# Fitting a nanobody to an ABC transporter protein

The target is a putative ATP-binding protein of an ABC transport system. Its site is mostly helical, mixing hydrophobic side chains with charged ones.

Target sequence: MIAEAREISKVYSLGSTTVTALHPTSFSIASGEFLAILGPSGSGKSTLMNIIGLLDRPSVGQFYLNGVNCGGLSDDQAAQTRNRFVGFVFQAYHLLPRQTVLKNVELPLMYAGVTGSERKRRAIAALTAVKLSHRIDHLPSQLSGGEQQRTAIARAIVTDPPLILADEPTGALDTTTGWEILQLLMALNQAGRTIVMVTHDVQIAQQARRIISIRDGRIISDQPVTPRQAETAYQGTPHHEAA

Starting nanobody: EVQLVESGGGLVQPGGSLRLSCAASGFTSDDYLMYWVRQAPGKGLEWVATIVSENDGAYYVDSVKGRFTISRDNAKKSLYLQMNSLRAEDTAVYYCARVVFYYNSSGFYLKYTRYRGQGTLVTVSS

Folding the sequences together gives this model.
Amino acid sequence: MIAEAREISKVYSLGSTTVTALHPTSFSIASGEFLAILGPSGSGKSTLMNIIGLLDRPSVGQFYLNGVNCGGLSDDQAAQTRNRFVGFVFQAYHLLPRQTVLKNVELPLMYAGVTGSERKRRAIAALTAVKLSHRIDHLPSQLSGGEQQRTAIARAIVTDPPLILADEPTGALDTTTGWEILQLLMALNQAGRTIVMVTHDVQIAQQARRIISIRDGRIISDQPVTPRQAETAYQGTPHHEAA
Amino acid sequence: EVQLVESGGGLVQPGGSLRLSCAASGFTSDDYLMYWVRQAPGKGLEWVATIVSENDGAYYVDSVKGRFTISRDNAKKSLYLQMNSLRAEDTAVYYCARVVFYYNSSGFYLKYTRYRGQGTLVTVSS
Repeated sequence: MIAEAREISKVYSLGSTTVTALHPTSFSIASGEFLAILGPSGSGKSTLMNIIGLLDRPSVGQFYLNGVNCGGLSDDQAAQTRNRFVGFVFQAYHLLPRQTVLKNVELPLMYAGVTGSERKRRAIAALTAVKLSHRIDHLPSQLSGGEQQRTAIARAIVTDPPLILADEPTGALDTTTGWEILQLLMALNQAGRTIVMVTHDVQIAQQARRIISIRDGRIISDQPVTPRQAETAYQGTPHHEAA
Repeated sequence: EVQLVESGGGLVQPGGSLRLSCAASGFTSDDYLMYWVRQAPGKGLEWVATIVSENDGAYYVDSVKGRFTISRDNAKKSLYLQMNSLRAEDTAVYYCARVVFYYNSSGFYLKYTRYRGQGTLVTVSS
């Protein structure tokens, strides 16, 4: 198992009131899974994503990531664990706008203490893998949305993390570009990476192998996706062209 | 099987030049990049230069920019490093390396495999 939640919940205090963002729930994620967390705005899907990604702690319960009990980690330890085990892909990309594509992809390696020359080498390799080596010296403002998301994916894979956590990875993209990004995530899963994708879009969720549906802070279903459902949502995909 | 064989190392005086070669065999993929790393005595590995394709993107560590030129010849499956204006600090064992990318039938990245040769010694001494 790459991740396991045991009766986790999340409660926020807002002045004199308490908001339950996530009711007690248990689940596990096997290594190599492609999991979608599907839910509307306000459902708790972002809260669940933040716990899985070590961006937030559960209020109660136990969460394990790659065999590590995350409940006892200091803030520094959580940051180190997150940097080692999780690659993030965000709807808003979260690229540093005044840094080149190359420098953005180097960032997780810098936090991991990798030397300047070695992190440049690894970042070039990651960018080449996503077919963006011709943009290495560009700024994010010089990129299409699809190129910005490919940069974010290169950043997510550069440390070779066991888990890739994607938050609405196609939400800012037109339909054709969005399906290209989804196909890249599916290819990473085919190569053995664990993918957890958070989305509100049923058609996007159906491209995963498993869907956890969440509503009003509760998991309401947890079901595999059949190959026919995935094929129905599948459209013509841009092909890799010979150089 | 898969082999990378470096050559062209030797003893040279400061300010001199050498051309390193790397012959590759046993590879069937067309999707790869190649690079040089070096290891100075008592030091760790240092990346030197990467070339993505014959027509795209040569990249260098700052300490060698303007002095070293990386190139490749896809027909000969060979990688080269032209080293000019050599300095004592360039003394190292130089390794050729290749990263081979694997894509699915739709052209999306799956994984890579990294290969490295045995190295060739460059000594710069006055």

All structures and binding effects here come from computation rather than experiment. Numbering runs sequentially along each chain, not by an antibody scheme. Each step swaps binder residues in the reference, the best design so far.

## CDR2 and its neighbouring loops

Problem: How would you describe the impact of Y59V on predicted binding?

Solution: Strongly negative, most likely. In CDR2, Y59 rests against target I124 and I136 and hydrogen-bonds to the backbone of target S133. Valine lacks both the reach and the hydroxyl, which may explain why the variant cannot be placed reliably.

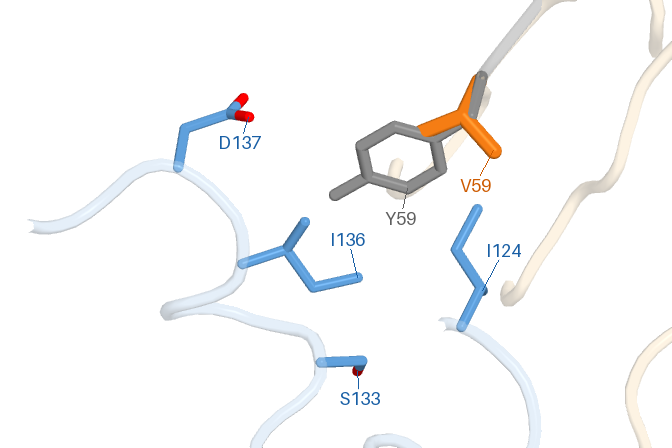
Y59V overlaid on the reference pose near target I124, S133 and I136, with the old side chain gray, the new orange and target residues blue. Here and below, any dashes link polar atoms that lie close in one sampled model; a bond that most other predictions lack is treated as absent in the text.

Problem: Is L33I/S106D worth making?

Solution: Probably not; binding is predicted to fall sharply. L33 in CDR1 contacts target A125 and T128, while S106 in CDR3 only grazes target H239 and H240. The variant has no dependable pose, and either the altered branching or the new charge could be responsible.

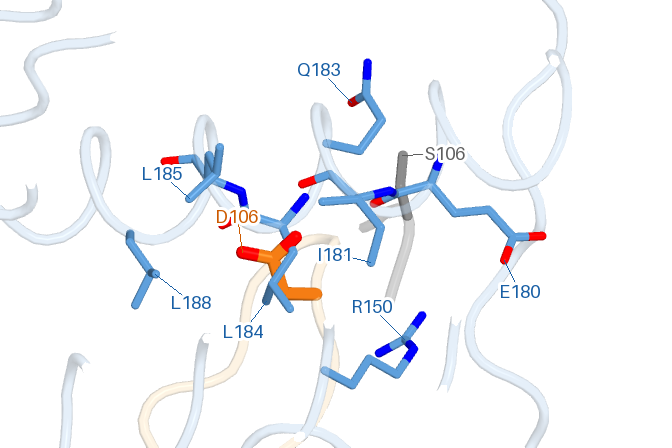
S106D overlaid on the reference pose, with target residues including R150, E180 and L184.

## Along CDR3

Problem: Would Y102P/Y109F be expected to raise or lower binding?

Solution: Lower it greatly, most likely. Binder Y102 has no lasting target contact, whereas Y109 sits against target A129, I157 and L188. No clear binding mode emerges afterwards. Proline may distort the loop, but this step cannot separate the swaps.

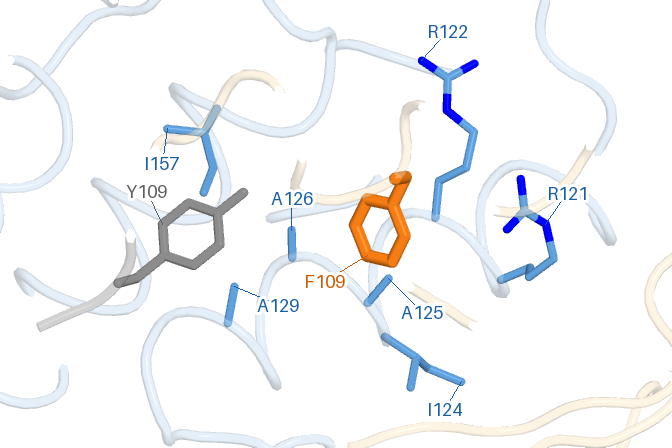
Y109F overlaid on the reference pose, with target residues including A125, A129 and I157.

Problem: What impact does V99A have?

Solution: A very negative one, by prediction. V99, near the start of CDR3, makes no steady contact with the target, yet alanine leaves the pose uncertain. Contacts do not explain this; valine may support the loop from within.

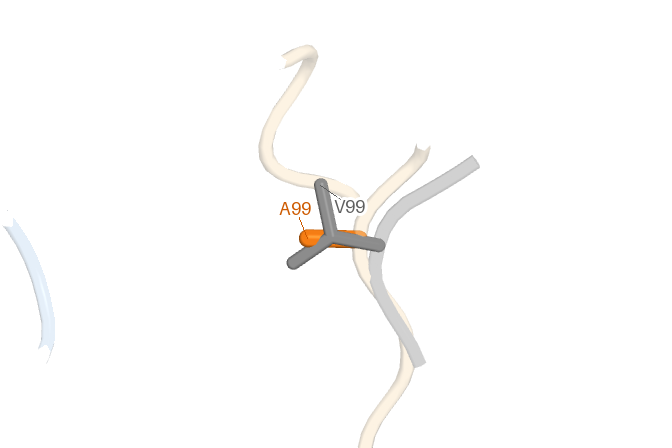
V99A overlaid on the reference pose, with no target residue close enough to draw.

Problem: Is R114E worth a try?

Solution: Probably, yes. A large gain in binding is predicted. R114, toward the end of CDR3, holds a positive charge near target R121, and glutamate turns that likely repulsion into a salt bridge. Binder L110 also picks up contact with target A191. R114E joins the reference.

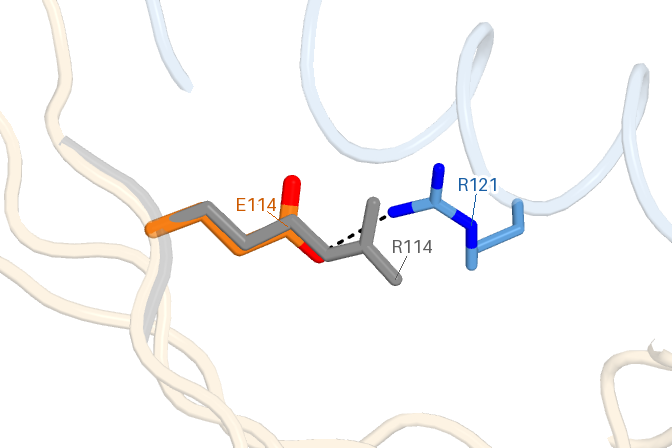
R114E beside target R121.

## CDR1 and its partners

Problem: Relative to the reference, is L33F/Y59H predicted to raise or lower binding?

Solution: Lower it substantially, most likely. Before the swaps, L33 touches target T128, and Y59 engages target I124, I136 and S133; afterwards, no trustworthy pose is found. Phenylalanine may crowd its position, or histidine may cover the target's isoleucines poorly.

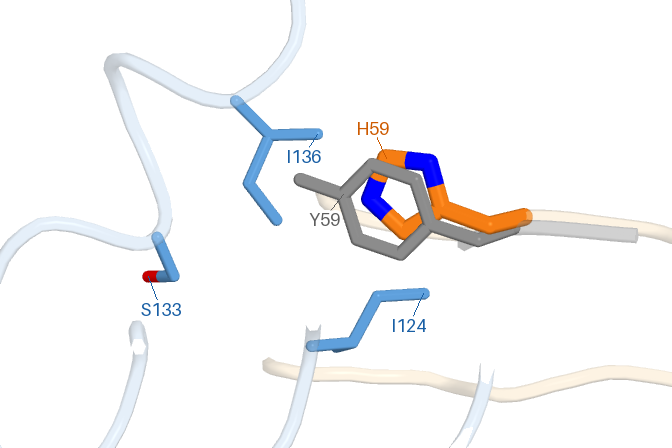
Y59H overlaid on the reference pose near target I124, S133 and I136.

Problem: How does M34D/G107K affect predicted binding?

Solution: Positively, most likely. Neither position 34 in CDR1 nor 107 in CDR3 holds a steady target contact, before or after. The contacts leave the gain unexplained, and neither swap can claim it alone. Both are carried forward.

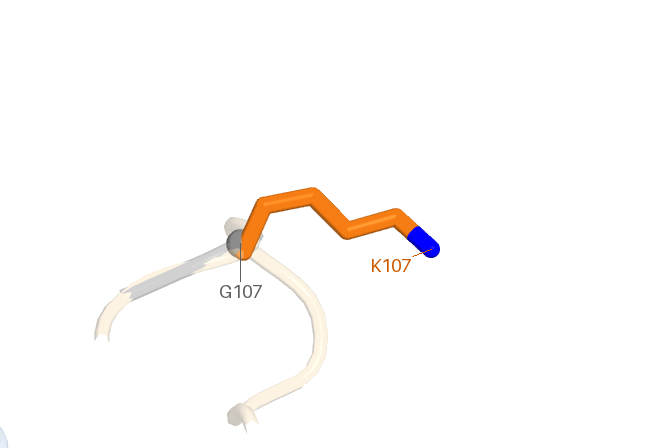
G107K, with no target residue near enough to show.

## CDR3 against the target's helices

Problem: Would L110R be worthwhile?

Solution: Probably not; a steep drop in binding is predicted. L110 lies against target A187, Q190 and A191. Arginine instead hydrogen-bonds to the target backbone at T128 and A129 and leans on K131. Binder Y59 gains a hydrogen bond to target S133, but binder N104 loses its bond to target Q190. The long, charged side chain seems to rearrange the loop.

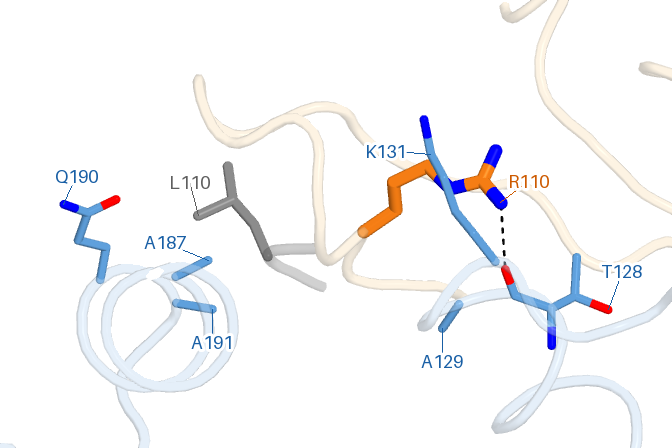
L110R with target T128, A129, K131, A187, Q190 and A191.

Problem: Is V100I/Y109F expected to raise or lower binding?

Solution: Raise it, most likely. Binder position 100 has no persistent target contact either way, and F109 keeps tyrosine's contacts with target A129, I157 and L188. That nonpolar patch plausibly prefers a ring without a hydroxyl, though this step alone cannot assign credit. Both swaps enter the reference.

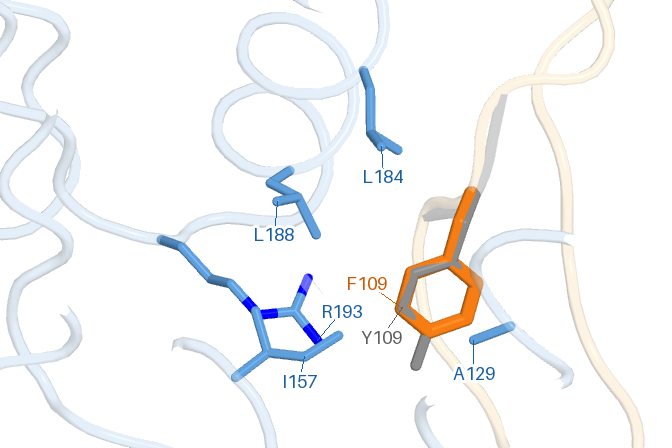
Y109F among target A129, I157, L184, L188 and R193.

Problem: What is the computed effect of F109S/K111H?

Solution: Strongly negative, most likely. F109 covers target A129, I157 and L188, while binder K111 has no regular partner on the target. The variant's placement is unreliable. Trading the ring for a small polar serine is the likelier cause, although K111H may contribute.

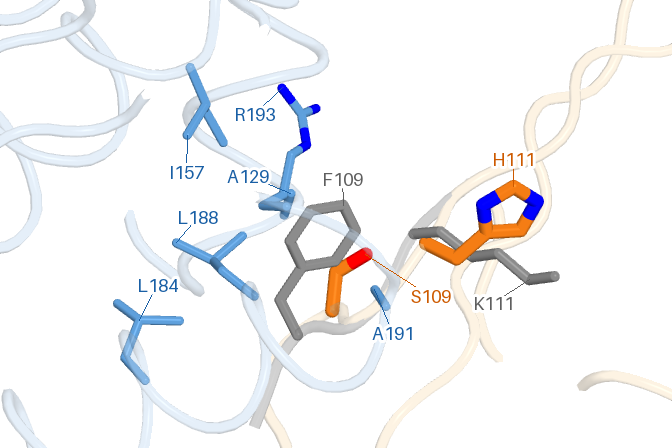
F109S/K111H with target residues including A129, I157 and L188.

Problem: Is F109Y worth making on its own?

Solution: Probably not; binding is predicted to fall. Tyrosine meets the same target residues, A129, I157 and L188. With binder I100 unchanged, this isolates the hydroxyl and suggests that burying it here carries a cost. It also makes Y102P the likelier culprit in Y102P/Y109F.

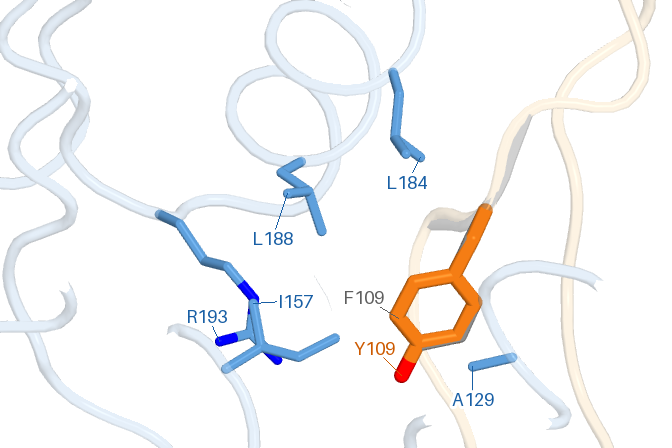
F109Y among target A129, I157, L184, L188 and R193.

Problem: Is L110N predicted to strengthen or weaken binding?

Solution: Weaken it, most likely. Asparagine still touches target A191 and hydrogen-bonds to the backbone of target A187. It gives up leucine's packing against target A187 and Q190, along with a backbone hydrogen bond to target R193. A short polar side chain may cover this surface less well.

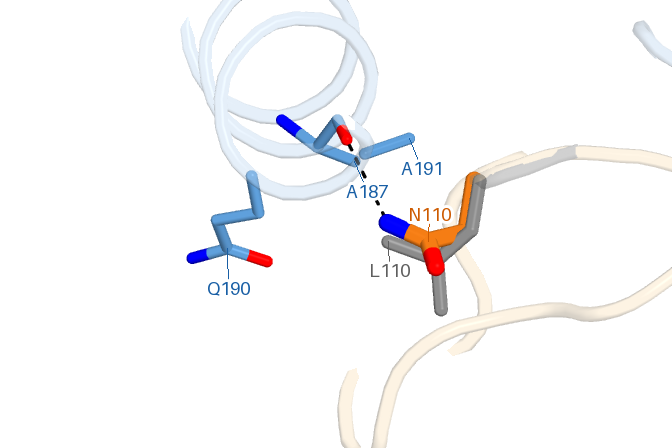
L110N beside target A187, Q190 and A191.

Problem: How would you describe the impact of F101E?

Solution: Very negative, by prediction. The F101 ring lies across target A125, T128 and A129, and with glutamate no convincing pose appears. These small, uncharged residues probably offer little to compensate for burying a charge.

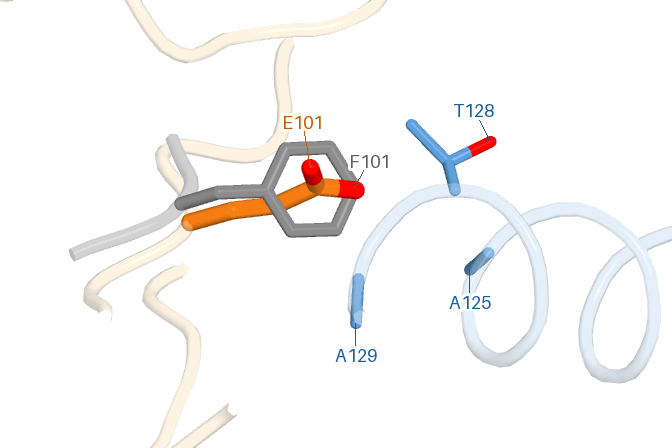
F101E overlaid on the reference pose near target A125, T128 and A129.

Problem: Is there a case for F101R/F109L?

Solution: Probably not; much weaker binding is expected. This removes the rings facing target A125, T128 and A129 and the adjoining I157 and L188, leaving the complex uncertain. Arginine's charge, leucine's smaller surface or both could be the cause.

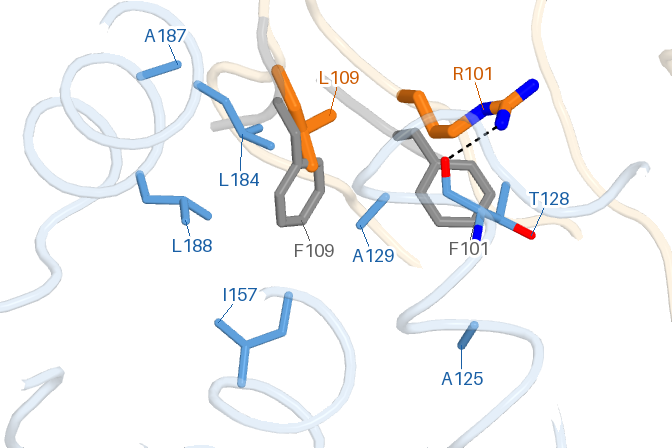
F101R/F109L with target residues including A125, T128, A129, I157 and L188.

Problem: Would L110Q be expected to raise or lower binding?

Solution: Neither; binding is predicted to stay about the same. Glutamine keeps the packing against target A187 and A191 and hydrogen-bonds to Q190, though the bond to target R193 goes. Binder N55 gains a hydrogen bond to target S133, while binder Y103 loses one to target T128. Uncharged and longer than asparagine, glutamine may stand in better for leucine. The reference keeps L110.

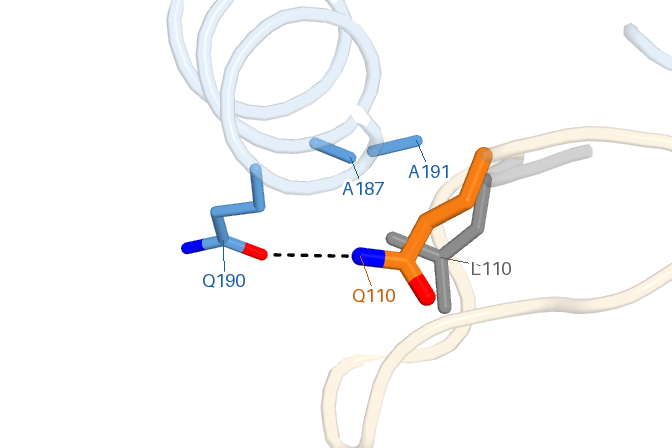
L110Q beside target A187, Q190 and A191.

## Polar side chains in CDR2 and CDR3

Problem: What impact does N55Y have on predicted binding?

Solution: Negligible, most likely. Neither residue at this CDR2 position engages the target consistently. Binder D56 gains a hydrogen bond to target S133 without evident benefit, so N55 stays.

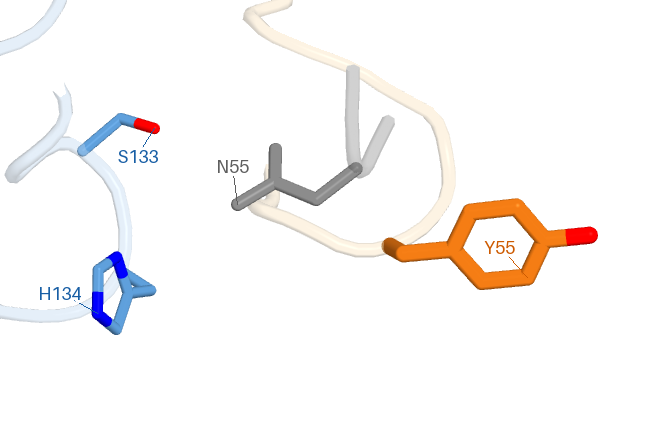
N55Y near target S133 and H134.

Problem: Is N104S worth it?

Solution: Probably not; a large loss of binding is predicted. N104 in CDR3 hydrogen-bonds to target Q190, which serine appears too short to reach. Binder Y60 also loses its backbone bond to target K120, and binder L110 its contact with target A191. New contact between binder V61 and target S117 does not compensate.

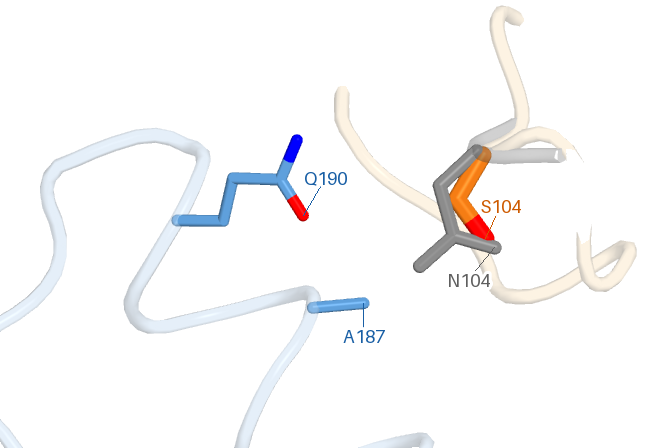
N104S near target A187 and Q190.

## What this target wants

The best design overall carries M34D/V100I/G107K/Y109F/R114E and is predicted to bind far better than the start, in a confidently modelled pose.

Final nanobody: EVQLVESGGGLVQPGGSLRLSCAASGFTSDDYLDYWVRQAPGKGLEWVATIVSENDGAYYVDSVKGRFTISRDNAKKSLYLQMNSLRAEDTAVYYCARVIFYYNSSKFFLKYTEYRGQGTLVTVSS

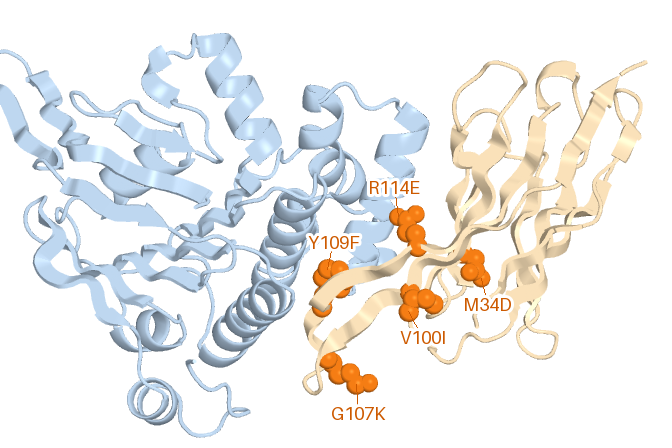
The final complex, with the target pale blue, the binder pale orange and side chains that differ from the start as orange spheres.

The predictions favor aromatic rings on the target's nonpolar patches: binder F101 over A125 and A129, binder F109 against I157 and L188, and binder Y59 across I124 and I136, where it also bonds to the S133 backbone. At 109, phenylalanine is preferred to tyrosine. Binder Y35, W47, Y103 and F108 extend the modelled interface, though no step tests them.

Around those rings, the predictions favor glutamate at binder position 114 opposite target R121, asparagine at 104 to reach target Q190, and leucine or glutamine at 110 to cover target A187 and A191. Binder L33 is safest kept, though it is only varied in paired swaps.

They disfavor arginine at binder positions 110 and 114, asparagine at 110, charge at 101, and smaller side chains at 59, 99 and 104. V99 shows that a residue can matter to predicted binding without any steady contact with the target.